Designing an antibody Fv against a GIY-YIG domain protein

A tyrosine near the C-terminus, ringed by side chains from both antibody domains, was the landmark of the site. It belonged to the target, a GIY-YIG domain-containing protein from a Nitrospinota bacterium. All structures and binding outcomes here are predictions, with no experimental measurements behind them.

Target sequence: MTDSGLYAIVLSLSRPKRVKVGKRGVSDFEKGTYIYIGSGRRNLSKRIARHKRSEKTFRWHIDYFRNHCRWVGALVYTDIVDECELAMRIEKAISGARHHKRFGASDCRCKGHLVFTGVTAEAAMRMIEYKI

Starting Fv: VH: EVQLVESGGGLVKPGGSLKLSCTASGFTFSKFNMSWVRQTPEKRLEWVAFIQNFNINTYYPDTVKGRFTISRDNAENTLYLQMSSLKSEDTAIYYCARIKRLRLDYWGLGTTLTVSS VL: DIQMTQSPSSLSASLGGRVTITCKASQDVLNFLAWYQHKPGKGPRLLIHYARKLHPGIPSRFSGSGSGRDYSFSISNLEPEDVATYYCLQLYKGYSFGAGTKLELK

The predicted pose of the binder on its target:
Amino acid sequence: MTDSGLYAIVLSLSRPKRVKVGKRGVSDFEKGTYIYIGSGRRNLSKRIARHKRSEKTFRWHIDYFRNHCRWVGALVYTDIVDECELAMRIEKAISGARHHKRFGASDCRCKGHLVFTGVTAEAAMRMIEYKI
Amino acid sequence: EVQLVESGGGLVKPGGSLKLSCTASGFTFSKFNMSWVRQTPEKRLEWVAFIQNFNINTYYPDTVKGRFTISRDNAENTLYLQMSSLKSEDTAIYYCARIKRLRLDYWGLGTTLTVSS
Amino acid sequence: DIQMTQSPSSLSASLGGRVTITCKASQDVLNFLAWYQHKPGKGPRLLIHYARKLHPGIPSRFSGSGSGRDYSFSISNLEPEDVATYYCLQLYKGYSFGAGTKLELK
């Protein structure tokens, strides 16, 4: 049992929000669909469950944003090992954008791990599942 | 090459329980989401349960929610359906199905559950 | 739940002919719609996915069309092996099947 891999959590923001994201400062988030990409070793399932919970000690950029959103679901990938590759493929699949540069990208050099789209969260999730 | 073999069907009285198994071969089981789908005596196909390639997310239609539990053992290449509080309406042929990029692209031959007094 | 209304419930057609089956969804399914063939003693076989895309290995005489709530499936140049029951499936929100269409040859 590996319980290792990448995940994509799908969130829906029903109203624009200004959110202080830790040391990044205050950012404006548009109404729409957000997909956050991350990874886990040995505790992938518990890490996804932690992202779903509202009450937690904040440690990651996503933690500051999560509670403003409706949880839609999570997707798991074991064949893709690079978070940046998954973020790029999701962005392409849903015609999204990474407006919040370097979000969640402390261990890499890509544009970030938070993808935005105006497509509904349910449709975006299906598009990702179908294409990836 | 791809094979899905269901087992564990039988005759059960209303209110009873039964666990179905599906053994997978010919592909890397842990890479695929899985589903159970049943065919009623009236020849209707009904989705019963969905599980992601890890035991992280499961989904059920309202007709079985709370009574059925889908699970998997990736080390044993086996999918399960634990059924309880069985009703006559649950009588069906139960199919194990592989999901690839949202599609139910391979199905087993099914195992029959009959719920009858 | 999304309900699928499939028509007709049965068809009879001649070898070499053409048939068309329709499915109407209770809400937009955004082309997340598939067509399956089911023969007794076998598991269902995927024919068409994403409303119109042919699954690998399926002959081109099978086709699909439609969008939104309204979808169609056709078989041209009917062969004896096409005797089966056909189902549509929406996979946008959960999985919902049409009631099926039994195809027989005259």
């Amino acid at each position: 049992m590996t319980d290792s891999g990448l995940y994509a959590i799908v969130l829906s923001l029903s109203r624009p929000k200004r959110v202080k994201v830790g040391k990044r400062g205050v950012s404006d988030f548009e109404k729409g669909t957000y997909i956050y990409i991350g990874s886990g070793r040995r505790n992938l399932s518990k890490r996804i469950a932690r992202h779903k919970r509202s009450e937690k000690t904040f440690r990651w950029h996503i933690d500051y944003f999560r509670n403003h959103c409706r949880w839609v679901g999570a997707l798991v990938y074991t064949d893709i090992v690079d978070e940046c590759e998954l973020a790029m493929r999701i962005e392409k699949a849903i015609s999204g954008a990474r407006h919040h540069k370097r979000f969640g990208a402390s261990d890499c050099r890509c544009k970030g791990h938070l993808v935005f789209t105006g497509v509904t969260a349910e449709a975006a999730m299906r598009m990702i599942e179908y294409k990836i | 090459e791809v094979q899905l073999v269901e087992s564990g069907g039988g005759l059960v009285k209303p209110g009873g329980s039964l666990k179905l198994s599906c053994t997978a071969s010919g592909f890397t089981f842990s890479k695929f989401n899985m589903s159970w789908v049943r065919q009623t005596p009236e020849k209707r196909l009904e989705w019963v349960a969905f599980i992601q390639n890890f035991n992280i997310n499961t989904y059920y239609p309202d007709t079985v929610k709370g009574r059925f539990t889908i699970s998997r053992d990736n080390a044993e290449n086996t999918l399960y359906l634990q059924m309880s509080s069985l009703k006559s309406e649950d009588t069906a042929i139960y199919y194990c199905a592989r999901i690839k990029r949202l599609r139910l692209d391979y199905w087993g031959l099914g195992t029959t559950l009959t719920v009858s007094s | 739940d999304i309900q699928m209304t499939q028509s007709p419930s049965s068809l009879s057609a001649s070898l070499g002919g053409r048939v068309t089956i329709t499915c109407k969804a209770s809400q937009d399914v955004l082309n997340f719609l598939a067509w399956y063939q089911h023969k007794p003693g076998k598991g269902p076989r995927l024919l068409i996915h994403y409303a119109r895309k042919l699954h690998p290995g399926i002959p081109s005489r099978f086709s699909g069309s439609g969008s939104g709530r309204d979808y169609s499936f056709s078989i041209s140049n009917l062969e004896p092996e096409d005797v089966a029951t056909y189902y549509c499936l929406q996979l946008y929100k959960g999985y919902s099947f049409g009631a099926g269409t039994k195809l027989e040859l005259k």

Numbering runs sequentially along each chain. Binder residues are marked VH or VL, and unmarked residues are the target's. Initially, VH CDR-H3 and the VL domain met the helix bearing that tyrosine, Tyr130, while VH CDR-H2 lay against the strand around Val76 and the helix containing Ser45 and Ile48. Each trial mutated the template, meaning the best design so far.

Trial 1, VH p.Lys31Gln/p.Asn57Ile/p.Arg103Gly with VL p.Phe32Leu, scored far below the starting template. VH Lys31 had formed a salt bridge with Asp79, VH Arg103 had rested against Tyr130, and VL Phe32 had covered Arg126, Met127 and Tyr130. Lost charge and packing may have mattered, but the mutant could not be placed reliably on the target.

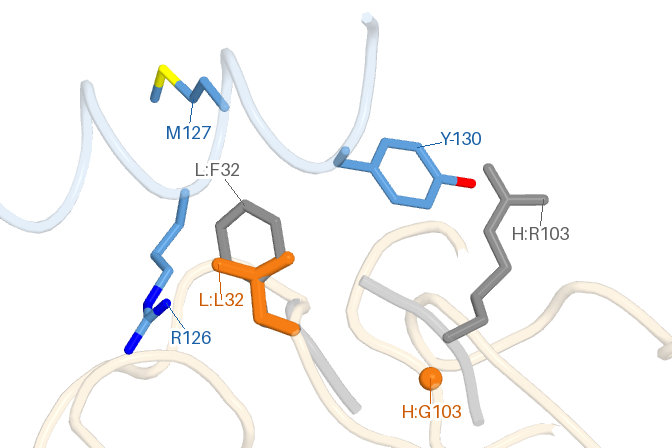
VL p.Phe32Leu and VH p.Arg103Gly near Arg126, Met127 and Tyr130, with old side chains gray, new ones orange and target residues blue. Only one of the repeated predictions is pictured each time, with dashes for its possible hydrogen bonds; the text counts only contacts that most of the models share.

In trial 2, VL p.Phe32Leu/p.His49Tyr/p.Tyr50Thr/p.Tyr92Val sharply decreased predicted affinity. The original rings had lined the helix from Ala123 to Tyr130, with the framework residue VL His49 hydrogen bonding to Tyr130. No dependable complex emerged, perhaps because so much of this lining changed together.

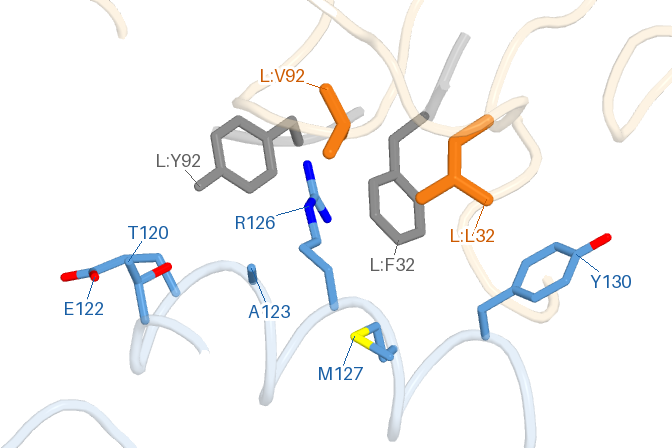
VL p.Phe32Leu/p.Tyr92Val beside Ala123, Arg126, Met127 and Tyr130.

Trial 3 made VL p.Phe32Pro/p.Tyr92Gly and also scored far below the template. These CDR-L1 and CDR-L3 aromatics had both leaned on Arg126. Proline and glycine offer much less packing surface, a plausible cause, although the new binding geometry was uncertain.

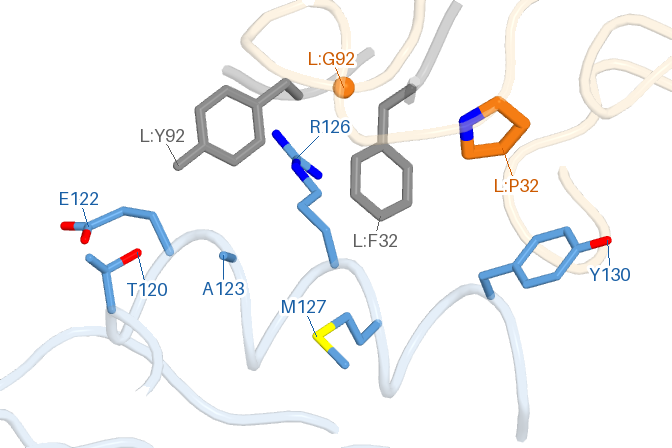
VL p.Phe32Pro/p.Tyr92Gly facing Ala123, Arg126 and Tyr130.

With VH p.Asn57Glu/p.Leu102Ile and VL p.Phe32Val/p.Tyr50Phe in trial 4, predicted affinity decreased. VH Glu57 gained a salt bridge to Lys52, and both VH Ile102 and VL Phe50 still lay against the helix. The short VL Val32, however, made no lasting contact, and losing that ring may have outweighed the new charge pair.

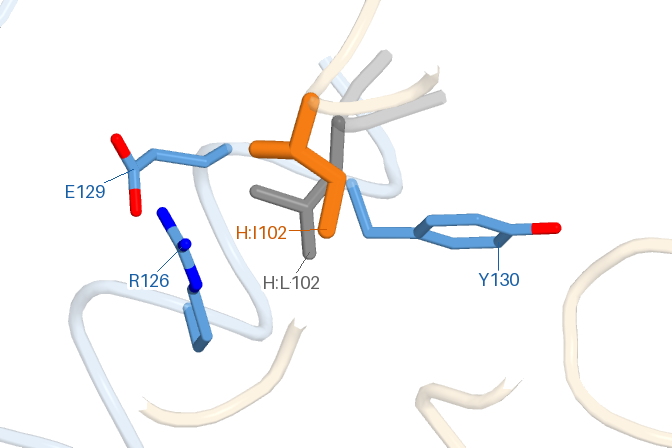
VH p.Leu102Ile beside Arg126, Glu129 and Tyr130.

Trial 5 combined VH p.Asn53Glu/p.Asn57Leu/p.Leu102Phe with VL p.Leu91Phe and scored far below the template. Of the replaced residues, only VH Leu102 had been well engaged, against Arg126 and Glu129. Larger rings might have crowded the helix, but there was no trustworthy structure to confirm it.

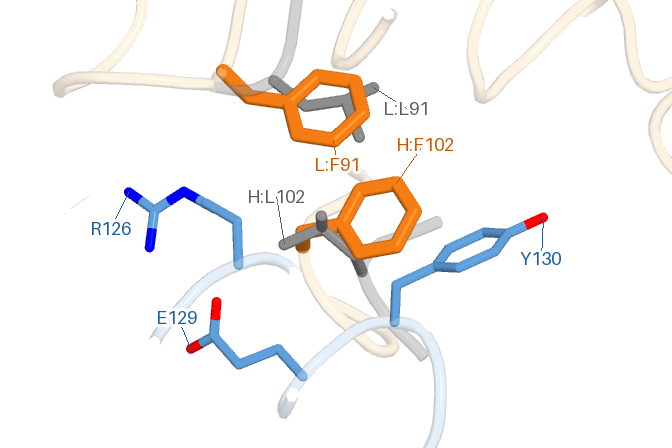
VH p.Leu102Phe and VL p.Leu91Phe near Arg126, Glu129 and Tyr130.

In trial 6, VH p.Arg101Gly with VL p.Tyr92Met decreased predicted affinity. Glycine removed a positive charge close to Arg89 but also gave up packing against Tyr130. VL Met92 retained the backbone hydrogen bond to Arg126, while its packing shifted from that residue toward Glu122. Either loss of packing could have contributed.

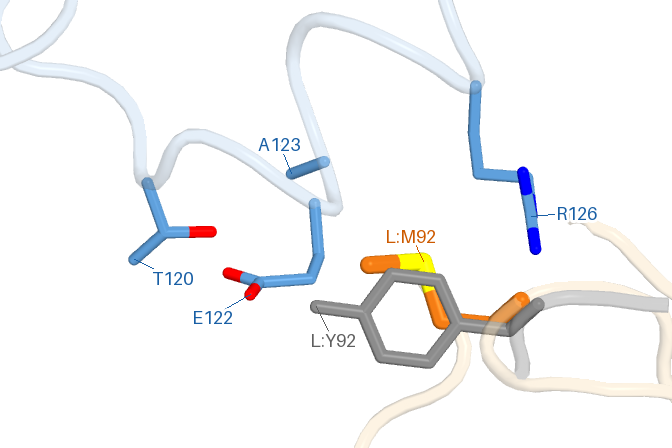
VL p.Tyr92Met with Thr120, Glu122, Ala123 and Arg126.

Trial 7, VH p.Phe54Trp/p.Arg101Thr, scored above the starting design and became the template. VH Thr101 kept contact with Tyr130 without putting a like charge near Arg89, which may have helped. VH Phe54 had touched Asp3, Leu44, Val76 and Thr78, whereas the tryptophan held only Val76, so its contacts offered no explanation for the gain.

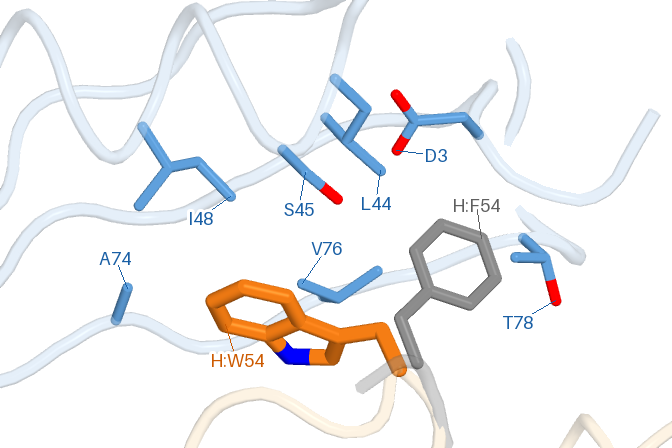
VH p.Phe54Trp among Asp3, Leu44, Val76 and Thr78.

Trial 8 introduced VH p.Lys31Ser/p.Asn57Glu/p.Thr101Arg with VL p.Lys53Asn, and predicted affinity increased again. The restored VH Arg101 now hydrogen bonded to the backbone of Tyr130 and Lys131 and lay against Ile132, while VL Asn53 turned a glancing contact with Tyr130 into a hydrogen bond. VH Ser31 and VH Glu57 only grazed the target. Arginine suits the free carbonyls at a helix end, and the new bonds plausibly offset the loss of one between VH Gln52 and Ala74. All four mutations were carried forward.

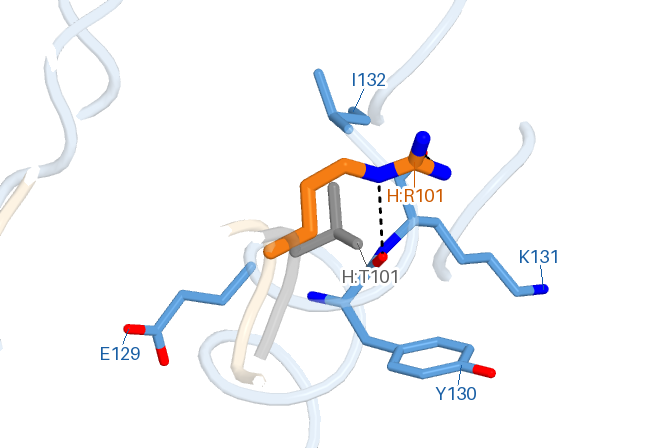
VH p.Thr101Arg beside Glu129, Tyr130, Lys131 and Ile132.

VH p.Leu102Trp with VL p.His49Ile/p.Tyr50Ile/p.Asn53Arg, trial 9, scored far below this new template. Every replaced residue had contacted Tyr130, with VL His49 and VL Asn53 supplying hydrogen bonds. The pocket around the tyrosine was probably disrupted, though the mutant had no convincing modelled position.

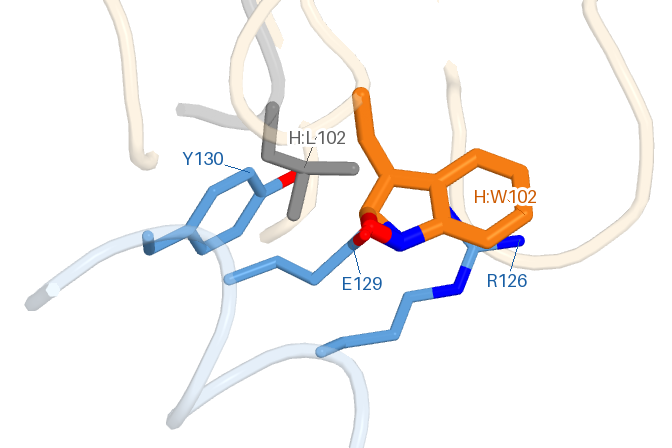
VH p.Leu102Trp near Arg126, Glu129 and Tyr130.

Trial 10 paired VH p.Ser31Gln with VL p.His49Met, and predicted affinity decreased. VH position 31 remained at the fringe, by Thr78. VL Met49 preserved packing against Tyr130 but lacked the histidine's hydrogen bond, and VH Arg101 and VH Arg103 lost their bonds to the helix end as well. This suggested that the histidine supported a wider polar network.

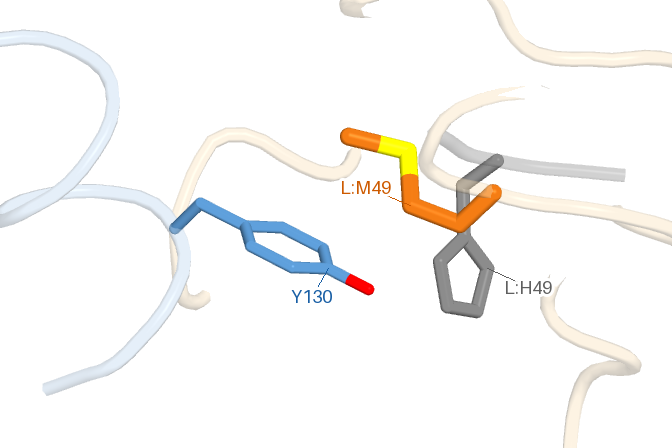
VL p.His49Met next to Tyr130.

In trial 11, VH p.Arg103Asp with VL p.His49Ile brought a large decrease in predicted affinity. Both original residues had packed against Tyr130 and hydrogen bonded to it, whereas their replacements scarcely reached it. Aspartate was probably too short, and isoleucine has no polar group on its side chain.

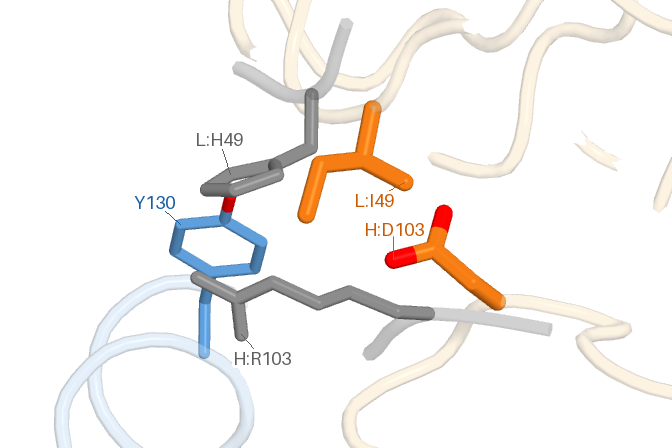
VH p.Arg103Asp and VL p.His49Ile around Tyr130.

Trial 12, VH p.Leu102Phe with VL p.Tyr50His, scored far below the template. VH Phe102 kept Arg126 and Glu129 but lost Tyr130, and the smaller VL His50 no longer reached Met127. VH Arg101 also lost its bonds to the target backbone and sat near Arg89 again, suggesting that CDR-H3 had been unseated.

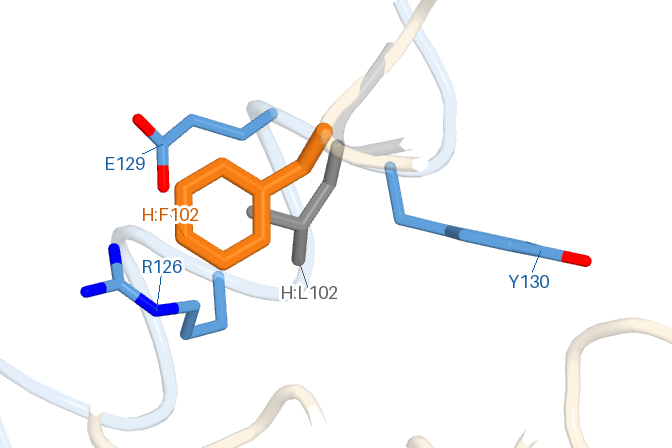
VH p.Leu102Phe alongside Arg126, Glu129 and Tyr130.

Trial 13 made VH p.Trp54Leu/p.Asn55Ser/p.Thr58Ile with VL p.Tyr95Trp, and predicted affinity increased. VH Trp54 had by then contacted Ser45, Ile48, Ala74 and Val76; the leucine settled on Val76 and Thr78. Nearby, VH Gln52 and VH Asn53 gained hydrogen bonds to the backbone of Ala74 and Val76, respectively. A smaller side chain may have let CDR-H2 approach the strand, although the other mutations, which made no stable target contact, could have acted indirectly. All four entered the template.

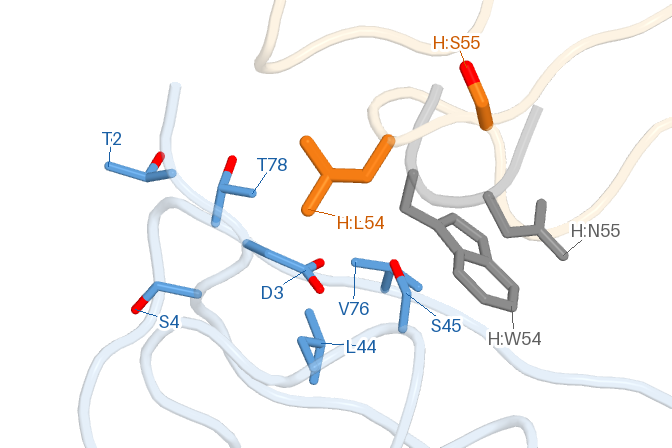
VH p.Trp54Leu/p.Asn55Ser near Ser45, Val76 and Thr78.

VH p.Asn53Pro/p.Glu57Met, in trial 14, scored about level with the template and was not retained. Proline gave up the contacts with Val76, and methionine replaced a hydrogen bond to the Ala74 backbone with packing. Those bonds were apparently replaceable, though the contacts did not clearly show what compensated.

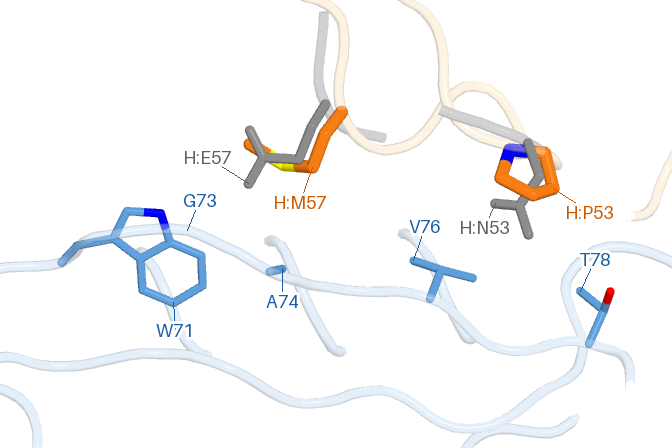
VH p.Asn53Pro/p.Glu57Met along Trp71, Ala74 and Val76.

Trial 15 joined VH p.Ile56Leu/p.Arg103Gly to VL p.His49Tyr/p.Asn53Ile, and predicted affinity decreased steeply. VH Leu56 still covered Ser45 and Ile48, but each of the other mutations removed hydrogen bonding to Tyr130, and CDR-H2 lost bonds to the strand. New contacts, including a salt bridge from VH Glu57 to Lys52, evidently did not make up the difference.

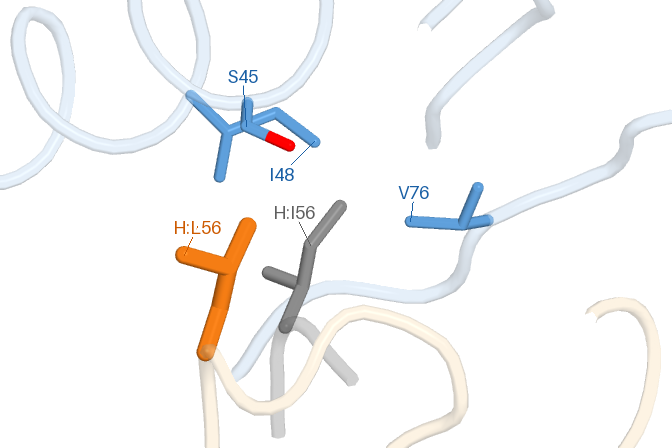
VH p.Ile56Leu with Ser45, Ile48 and Val76.

In trial 16, VH p.Asn53Trp/p.Leu102Phe scored far below the template. VH Trp53 lay across Val76 and Thr78 without the asparagine's hydrogen bond, and neighbouring contacts with Ala74 and Thr78 disappeared. VH Phe102 again missed Tyr130. Excess bulk at either position could have been responsible.

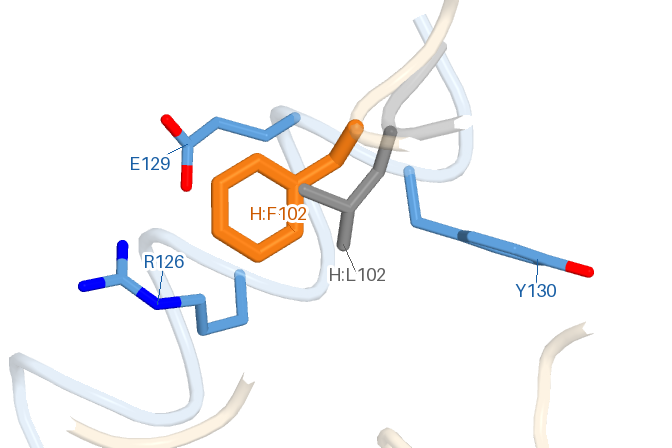
VH p.Leu102Phe facing Arg126, Glu129 and Tyr130.

The best design was therefore that of trial 13, which scored far above the start and had a confidently predicted interface. Its net mutations were VH p.Lys31Ser/p.Phe54Leu/p.Asn55Ser/p.Asn57Glu/p.Thr58Ile and VL p.Lys53Asn/p.Tyr95Trp.

Final Fv: VH: EVQLVESGGGLVKPGGSLKLSCTASGFTFSSFNMSWVRQTPEKRLEWVAFIQNLSIEIYYPDTVKGRFTISRDNAENTLYLQMSSLKSEDTAIYYCARIKRLRLDYWGLGTTLTVSS VL: DIQMTQSPSSLSASLGGRVTITCKASQDVLNFLAWYQHKPGKGPRLLIHYARNLHPGIPSRFSGSGSGRDYSFSISNLEPEDVATYYCLQLYKGWSFGAGTKLELK

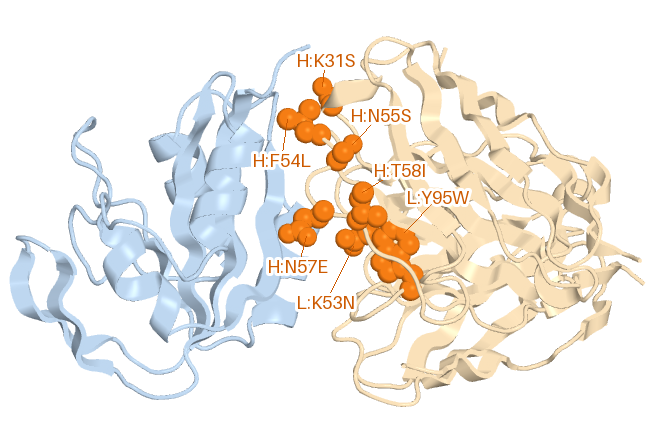
The final complex, with the target pale blue, the binder pale orange and side chains that differ from the start as orange spheres.

Because no mutation was tried alone, preferences at single positions remain inferences. Above all, the predictions favored surrounding Tyr130 with both packing and hydrogen bonds: histidine at VL 49, asparagine at VL 53 and arginine at VH 103. Arginine at VH 101 appeared useful when it reached the backbone at the helix end, although threonine was also accommodated. Along the helix, the favored surface was leucine at VH 102 with the rings of VL Phe32, VL Tyr50 and VL Tyr92. In CDR-H2, it was leucine at VH 54 against Val76 and isoleucine at VH 56 against Ile48, with polar neighbours bonding to the strand backbone and some latitude at VH 53 and 57. The changes to avoid, by these predictions, were aromatic bulk at VH 102, smaller side chains in place of the VL rings, and any that stripped Tyr130 of its hydrogen-bonding partners.